The target is a Prevent-host-death family protein from Actinomycetes.

Target sequence (possibly one domain of the protein): MRSFLKKFRIDGVGTEVQWSELQRDPKSVAALADEGDVRVRRRDGAALLLTREDRVGSASEGAVIASRALRGLLGRVPPDALADALLEEFPWISVLPQADRREFVEDFVRAFRACAEMGRWSLLTETLHEWRTTAVIHTDPDLVRQLSEPLNDDFGPVHDPMES

Starting nanobody, numbered sequentially along the chain: EVQLVESGGGLVQPGGSLRLSCAASGRTSSLLAMGWFRQAPGQEREFVALILWNDGGTDYSDSAKGRFTISRDNAKNTVYLQMNSLKPEDTGVYFCAARRYVRGIKIYWGQGTQVTVSS

Modelled complex:
């Protein structure tokens, strides 16, 4: 089931330009940026986002305010109700064993609280992407096999991975 | 996290046999594979055998093929290494390892069990 988060994603950016278009006519591209965010595609790199500075500041402030309100609500929600709500929002979690689902809820809350404190949300989106990837891998026997093969190439002295 | 405890090491004469065990506990869901590595003094740790958790497929180093057999007991979360026709070159500390995928690959190691092959 699609979540309402997808309905409010930044990919609502309506305008794309090529890097060469920005080079040829910077005034026209700047005018587009005044109307809304502009994705600038590059041949040799990741796409860039051209946006007004005040728009970034306002979005960040709004996210901080919303996160404070949600953090207060999360403190009052029973853990089981929170887990149920997260399963409804992210139904792909259901493919995971129950122990992993509990771990997902813990990671989600931890990432949310950190993001709310910092005002930056990349940690939460990264956490969600990593867990979705975990779910996909465990439903794909070929990926399980590929990821289990082979440690043969890297048998040098091994540091204890429990000390991260 | 995952804790691994090895047992079954000891002193054995050349040509003898030993069976190593590795019991896994903790967060053992989403295991991809478990296996055995060994390290002789002054040498790098080397791969011995692995077993895939999904279908039980196995893989062995060249030195282990034909002499060692890895197996598992799903009910006990335990992996075994049956070592036959042991040679002095097999002497070393044998480490159990587990590979798990949750938000990336996680590798877990036991503390090791000593195997000594000498007369």
């Amino acid at each position: 089931m699609r979540s309402f988060l997808k309905k409010f994603r930044i990919d609502g950016v309506g305008t794309e330009v090529q890097w060469s278009e920005l080079q040829r006519d910077p005034k026209s591209v700047a005018a587009l940026a005044d109307e809304g965010d502009v994705r600038v595609r590059r041949r040799d790199g990741a796409a860039l986002l051209l946006t007004r500075e005040d728009r970034v500041g306002s979005a960040s402030e709004g996210a901080v305010i919303a996160s404070r309100a949600l953090r207060g609500l999360l403190g009052r929600v029973p853990p089981d109700a929170l887990a149920d709500a997260l399963l409804e929002e992210f139904p792909w979690i259901s493919v995971l064993p129950q122990a992993d689902r509990r771990e997902f809820v813990e990671d989600f809350v931890r990432a949310f609280r950190a993001c709310a404190e910092m005002g930056r949300w990349s940690l939460l989106t990264e956490t969600l992407h990593e867990w979705r990837t975990t779910a996909v891998i465990h439903t794909d026997p070929d990926l399980v096999r590929q990821l289990s093969e082979p440690l043969n190439d890297d048998f040098g002295p091994v540091h204890d991975p429990m000390e991260s | 996290e995952v804790q691994l405890v090895e047992s079954g090491g000891g002193l054995v004469q050349p040509g003898g046999s030993l069976r190593l065990s590795c019991a896994a506990s903790g967060r053992t869901s989403s295991l991809l594979a478990m296996g055995w590595f060994r390290q002789a003094p002054g040498q790098e740790r080397e791969f011995v055998a692995l077993i895939l958790w999904n279908d039980g497929g196995t893989d062995y180093s060249d030195s282990a093929k034909g002499r060692f057999t890895i197996s598992r007991d799903n009910a006990k979360n335990t992996v075994y290494l049956q070592m036959n026709s042991l040679k002095p070159e097999d002497t070393g500390v044998y480490f159990c390892a587990a590979r798990r995928y949750v938000r990336g690959i996680k590798i877990y190691w036991g503390q090791g069990t000593q195997v000594t092959v000498s007369s």

Nothing here has been measured: all structures and effects on binding are computed predictions.

## Asp55 in CDR2

What happens when the nanobody carries D55Y?

Result: The modelled interface improves greatly. The starting design has no reliable placement on the target, whereas this mutant settles with Tyr55 against the target's Pro141 and Val144. An aromatic ring probably suits this nonpolar patch better than a charged carboxylate. The mutant becomes the current lead.

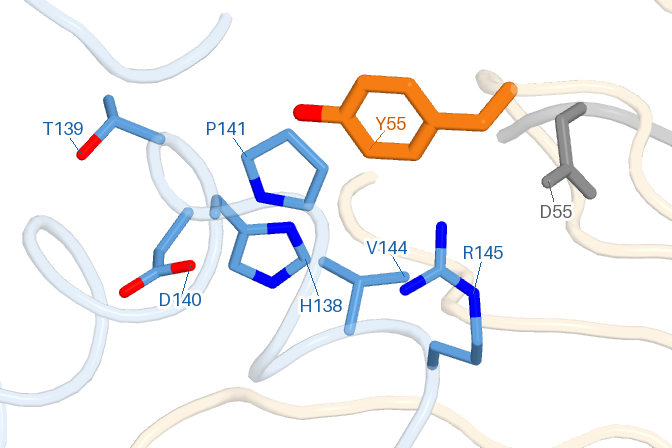
D55Y near the target's Pro141 and Val144, with the old side chain gray, the new one orange and target residues blue. Throughout, dashed lines are the polar contacts of just the one model drawn; the description keeps to bonds found in a majority of the models.

## Leu50 in CDR2

How does the polar substitution L50Q fare?

Result: It is predicted to destabilize the complex. Leu50 only grazes the target's Ser148, while Gln50 hydrogen-bonds to that residue's backbone. The binder's Asp59 also gains a salt bridge with target Arg145, and its Arg99 and Ile107 reach target Phe155. These gains do not explain the decline. Leu50 stays.

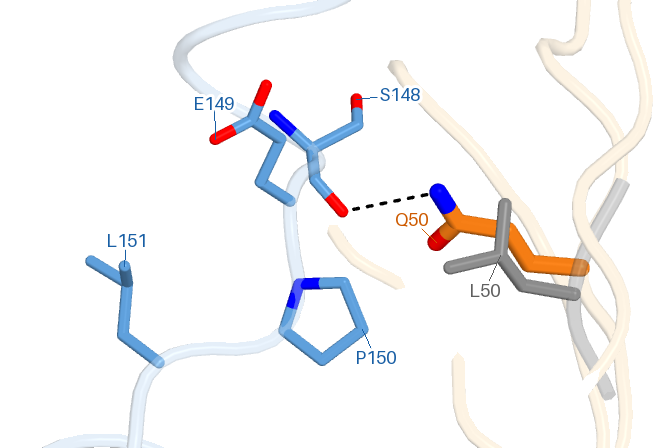
L50Q beside target residues Ser148 to Leu151.

## Leu52 in CDR2

Does moving a side-chain branch with L52I matter?

Result: The modelled interface deteriorates. Both isomers rest against the target's Arg145, and the binder's Arg99 and Ile107 gain contact with target Phe155, so the contacts offer no clear cause. The current lead keeps Leu52.

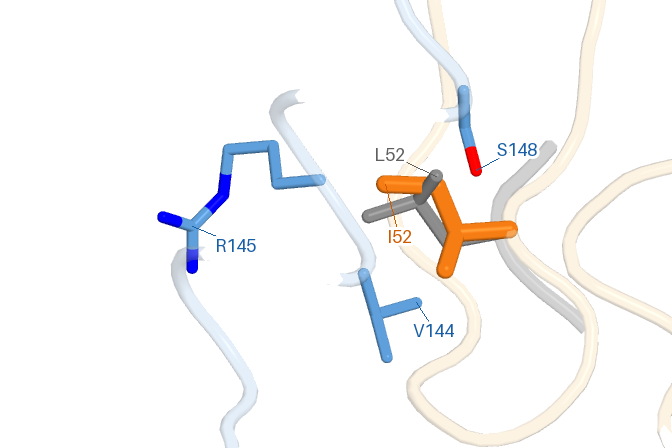
L52I with the target's Val144, Arg145 and Ser148.

## Tyr55 and Arg99

What do Y55S in CDR2 and R99I in CDR3 do together?

Result: The pair is predicted to be severely damaging, and the nanobody adopts a different pose. Ser55 loses tyrosine's contacts with target Pro141 and Val144 and merely brushes His138. Ile99 meets target Val144, giving up arginine's hydrogen bond to the Leu147 backbone and its contact with Ser148. Losing the nonpolar bulk at 55 is a plausible cause, but the two effects cannot be separated. Neither mutation is kept.

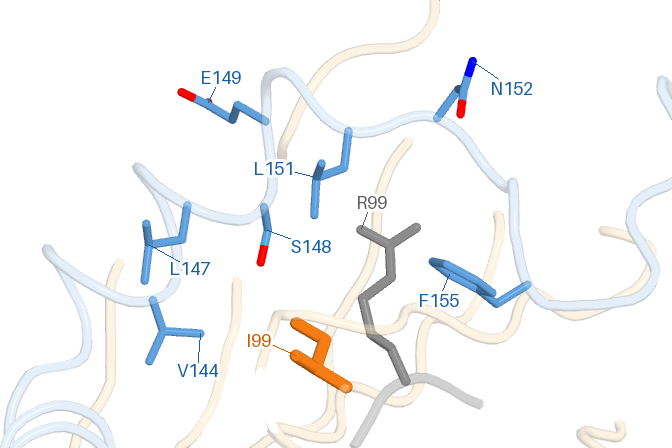
R99I near the target's Val144, Leu147, Ser148 and Phe155.

## Ile107 in CDR3

What comes of trimming one carbon with I107V?

Result: The modelled interface is essentially unchanged. The binder's Ile107 has no consistent target partner, and Val107 only skims the target's Asp154, so there is apparently little to lose. The current lead stands.

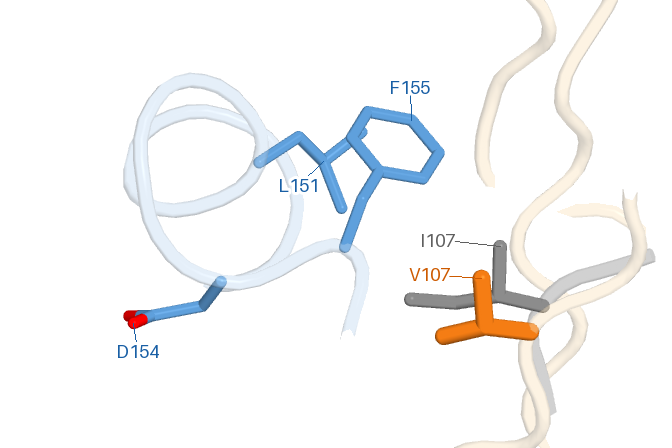
I107V near the target's Leu151, Asp154 and Phe155.

## Ala33 in CDR1

What does the added hydroxyl of A33S do?

Result: The mutation is predicted to be advantageous. Ala33 makes only faint contact with the target's Ser148, but Ser33 hydrogen-bonds to it, which may explain the gain. Elsewhere, binder Leu52 picks up target Val144, while binder Ser30 loses contact with target His138. The current lead now carries D55Y and A33S.

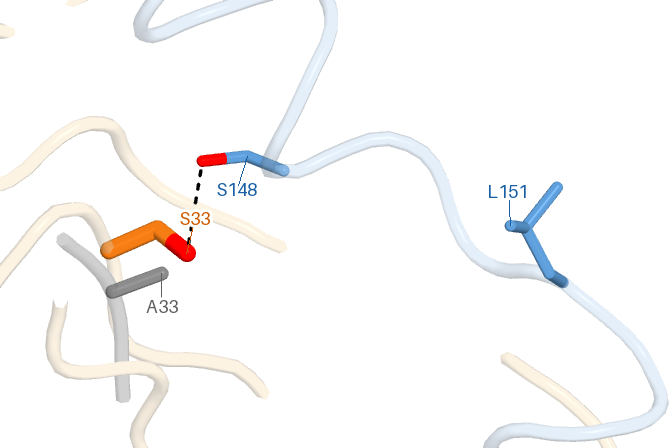
A33S beside the target's Ser148 and Leu151.

## Ser30 and Leu50

How does S30L in CDR1 combine with L50Q in CDR2?

Result: Together they are predicted to stabilize the complex. Ser30 hydrogen-bonds to the target's Asp100; Leu30 instead nestles against target Leu96, Pro97, Asp100 and His138, and its backbone hydrogen-bonds to His138. Gln50 replaces leucine's glancing contacts with target Ser148 and Pro150 with a hydrogen bond to the Ser148 backbone.

Binder Leu32 also reaches target His138. Meanwhile, binder Ser33 loses its bond to Ser148, and binder Arg45 and Leu52 lose target Val158 and Val144, respectively. Leucine's broader packing is an appealing explanation, since L50Q alone was unfavorable earlier, but that design lacked Ser33 and S30L is never tested alone. Both mutations join the current lead.

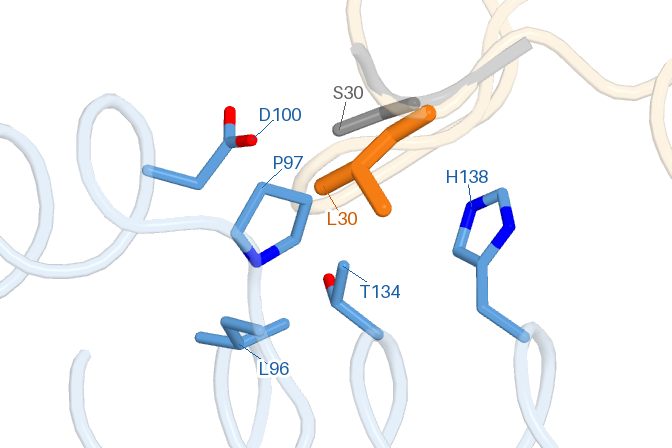
S30L among the target's Leu96, Pro97, Asp100 and His138.

## Tyr101 in CDR3

What follows from exchanging a ring for a charge with Y101R?

Result: The modelled interface deteriorates sharply, and the mutant cannot be placed reliably. Tyr101 lies against the target's Thr133, Thr134, Ile137 and Leu147, with a backbone hydrogen bond to His138. A flexible, charged arginine probably fits this largely nonpolar surface poorly. Tyr101 is retained.

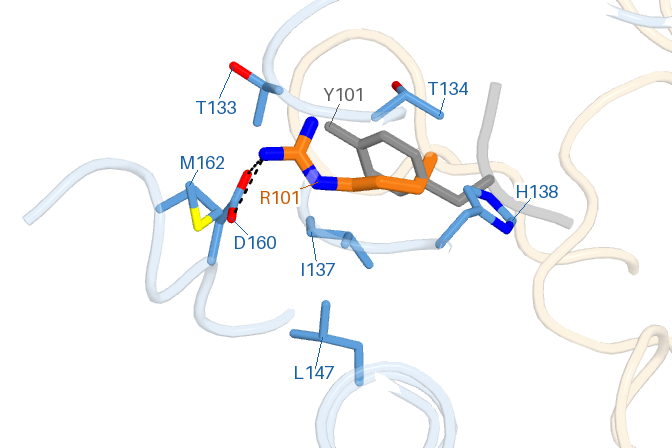
Y101R with the target's Thr133, Thr134, Ile137, His138 and Leu147.

## Arg27 and Leu52

What about two conservative swaps, R27K in CDR1 and L52I in CDR2?

Result: The pair is predicted to be tolerated. Lys27 preserves arginine's salt bridge with the target's Glu103, and Ile52 touches target Arg145 just as leucine does. The contacts do not reveal why L52I was unfavorable earlier but passes here. Neither mutation is adopted.

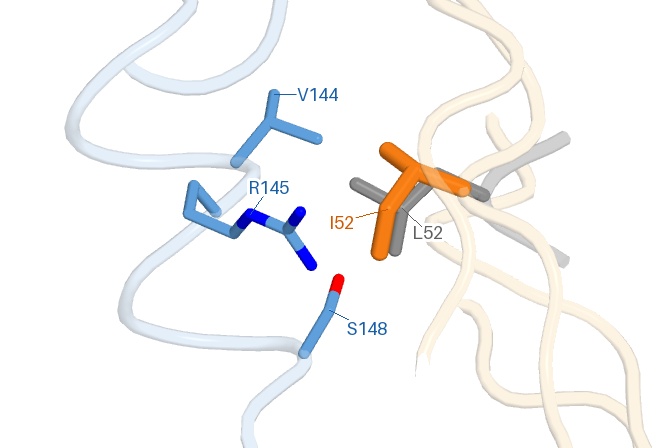
L52I near the target's Val144, Arg145 and Ser148.

## Ile107 revisited

How does I107V behave in the current lead?

Result: Predicted stability holds about level. The binder's Ile107 now touches the target's Val158, and the shorter valine has no lasting contact. That interaction seems to contribute little. Ile107 remains.

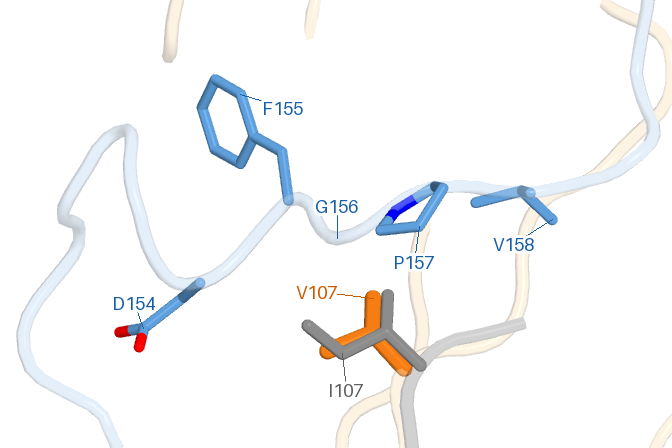
I107V beside target residues Asp154 to Val158.

## Arg27 in CDR1

What does R27K do by itself?

Result: The model predicts a neutral effect. The salt bridge to the target's Glu103 fades to a slight touch, while binder Arg99 gains a hydrogen bond to the backbone of target Ser148. Either the salt bridge matters little or the new bond offsets its loss. The current lead is unchanged.

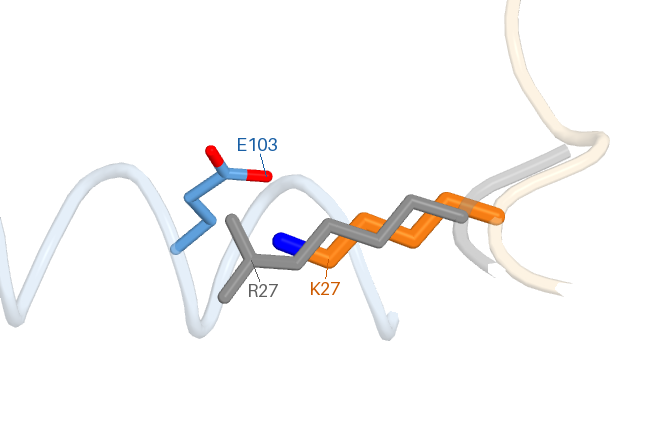
R27K and the target's Glu103.

## Tyr55 in CDR2

What is the effect of Y55M?

Result: Methionine is predicted to be tolerated. It covers the target's Pro141 and Val144 as tyrosine does, but loses the hydrogen bond to the His138 backbone. Binder Arg99 gains one to the backbone of target Ser148. Alongside the aspartate and serine designs, this suggests that nonpolar bulk matters more here than the ring or its hydroxyl. Tyr55 stays.

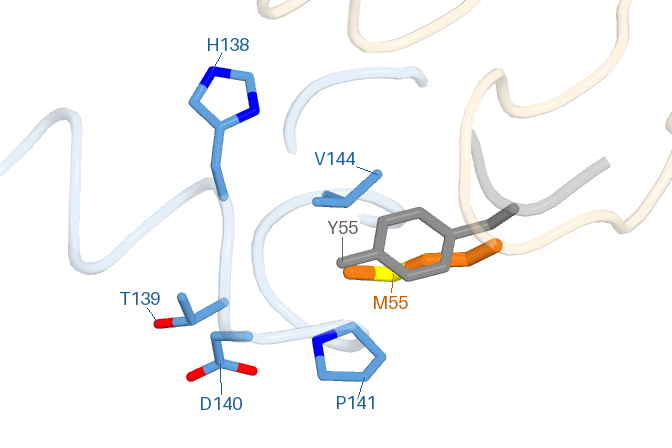
Y55M near the target's His138, Pro141 and Val144.

## Arg99 in CDR3

How does R99K, which keeps the positive charge, compare?

Result: The modelled interface neither improves nor deteriorates appreciably. Lys99 still hydrogen-bonds to the backbone of target Leu147, though it loses contact with Ser148, and binder Tyr55 loses its bond to the target's His138 backbone. Both interactions appear dispensable. Arg99 is kept.

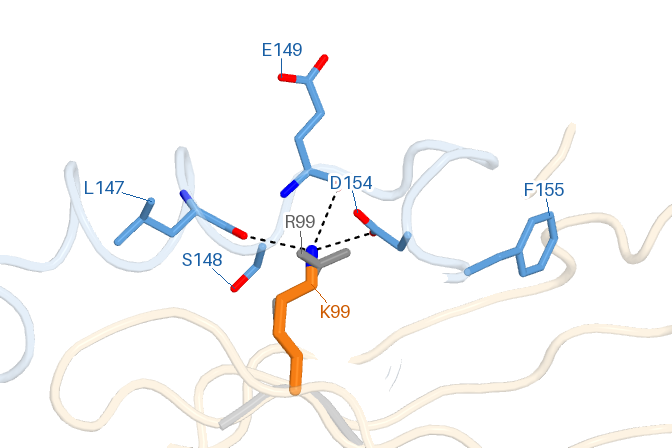
R99K with the target's Leu147, Ser148 and Phe155.

## Lys106 and Ile107

What happens when CDR3 takes both K106F and I107V?

Result: The pair is predicted to destabilize the complex severely, leaving no dependable pose. In the current lead, Lys106 has no persistent target contact and Ile107 touches target Val158. Because I107V alone is neutral in this design, K106F is implicated, by itself or in combination. The contacts do not explain why, though phenylalanine might disturb the loop's shape. Both mutations are dropped.

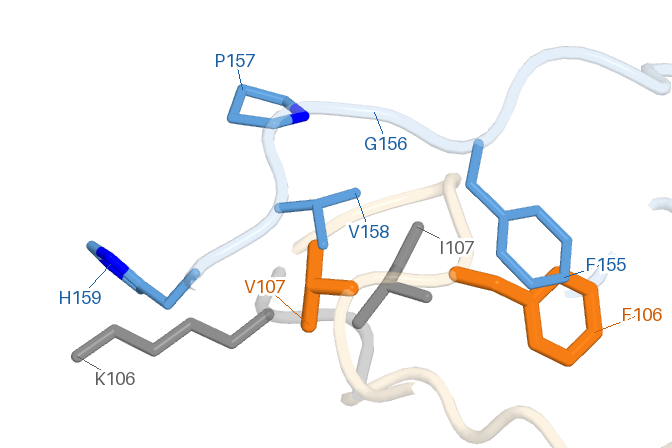
K106F and I107V overlaid on the current lead's pose, near target residues Phe155 to His159.

## Arg99 revisited

What does removing the charge with R99L do?

Result: It is predicted to be tolerated. Leu99 gives up the hydrogen bond to the target's Leu147 backbone, but keeps contact with Ser148 and adds Phe155. Binder Arg103 loses its packing against target Thr127. Nonpolar contact may compensate for the missing bond, so a charge at 99 seems optional. The current lead stands.

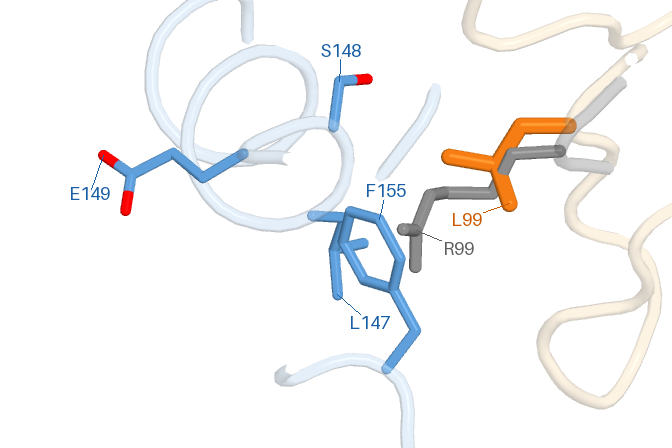
R99L beside the target's Leu147, Ser148 and Phe155.

## Arg103 in CDR3

How does the same substitution play out as R103L?

Result: The mutation is predicted to be damaging. The binder's Arg103 forms salt bridges with target Asp107 and Glu130, and both hydrogen-bonds to and lies against Thr127. Leu103 loses all of these, although it preserves packing with target Glu130 and Trp131 and a backbone hydrogen bond to Thr134. This acidic site probably needs a positive partner. Arg103 stays.

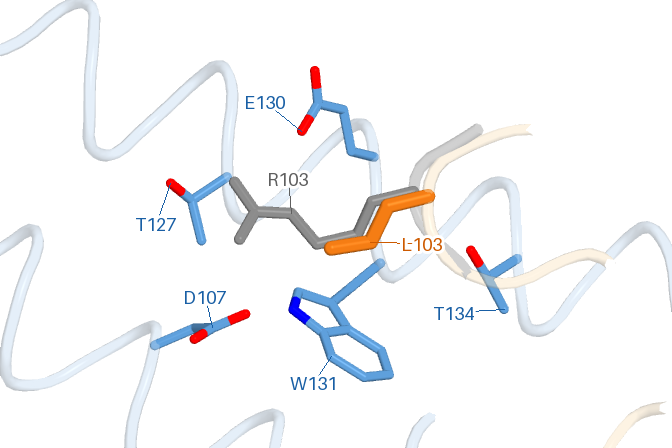
R103L among the target's Asp107, Thr127, Glu130, Trp131 and Thr134.

## What this target wants

The best design overall carries S30L, A33S, L50Q and D55Y. Its modelled interface is confidently placed and far better than that of the start.

Final sequence: EVQLVESGGGLVQPGGSLRLSCAASGRTSLLLSMGWFRQAPGQEREFVAQILWNYGGTDYSDSAKGRFTISRDNAKNTVYLQMNSLKPEDTGVYFCAARRYVRGIKIYWGQGTQVTVSS

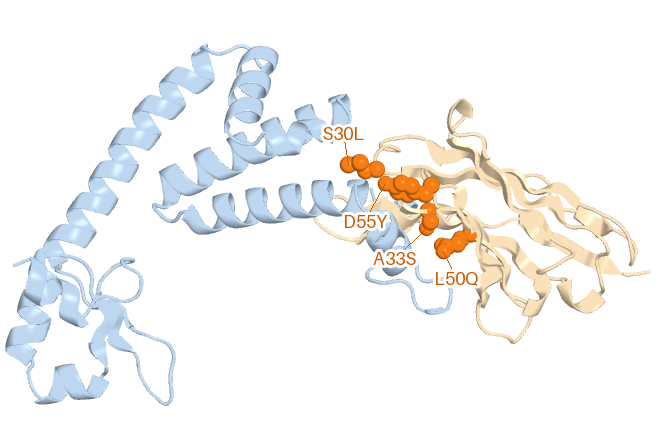
The final complex, with the target pale blue, the binder pale orange and side chains that differ from the start as orange spheres.

The predictions favor a binder anchored on the target's helices. Position 55 wants a large hydrophobic side chain, tyrosine or methionine, over target Pro141 and Val144. Binder Tyr101 covers the surface around target Ile137 and Leu147, and binder Arg103 supplies a positive charge to target Asp107 and Glu130.

Leu30, near target Leu96, Pro97 and His138, is favored together with Gln50, which bonds to the target's Ser148 backbone. Ser33 helps when introduced, although its hydrogen bond does not persist. The binder has more freedom at 27 (arginine or lysine), 99 (arginine, lysine or leucine) and 107 (isoleucine or valine).

The predictions argue against aspartate at 55, arginine at 101, leucine at 103, and the pairs Y55S with R99I and K106F with I107V. L50Q and L52I are each unfavorable alone in an earlier design, so their predicted effects depend on the mutations around them.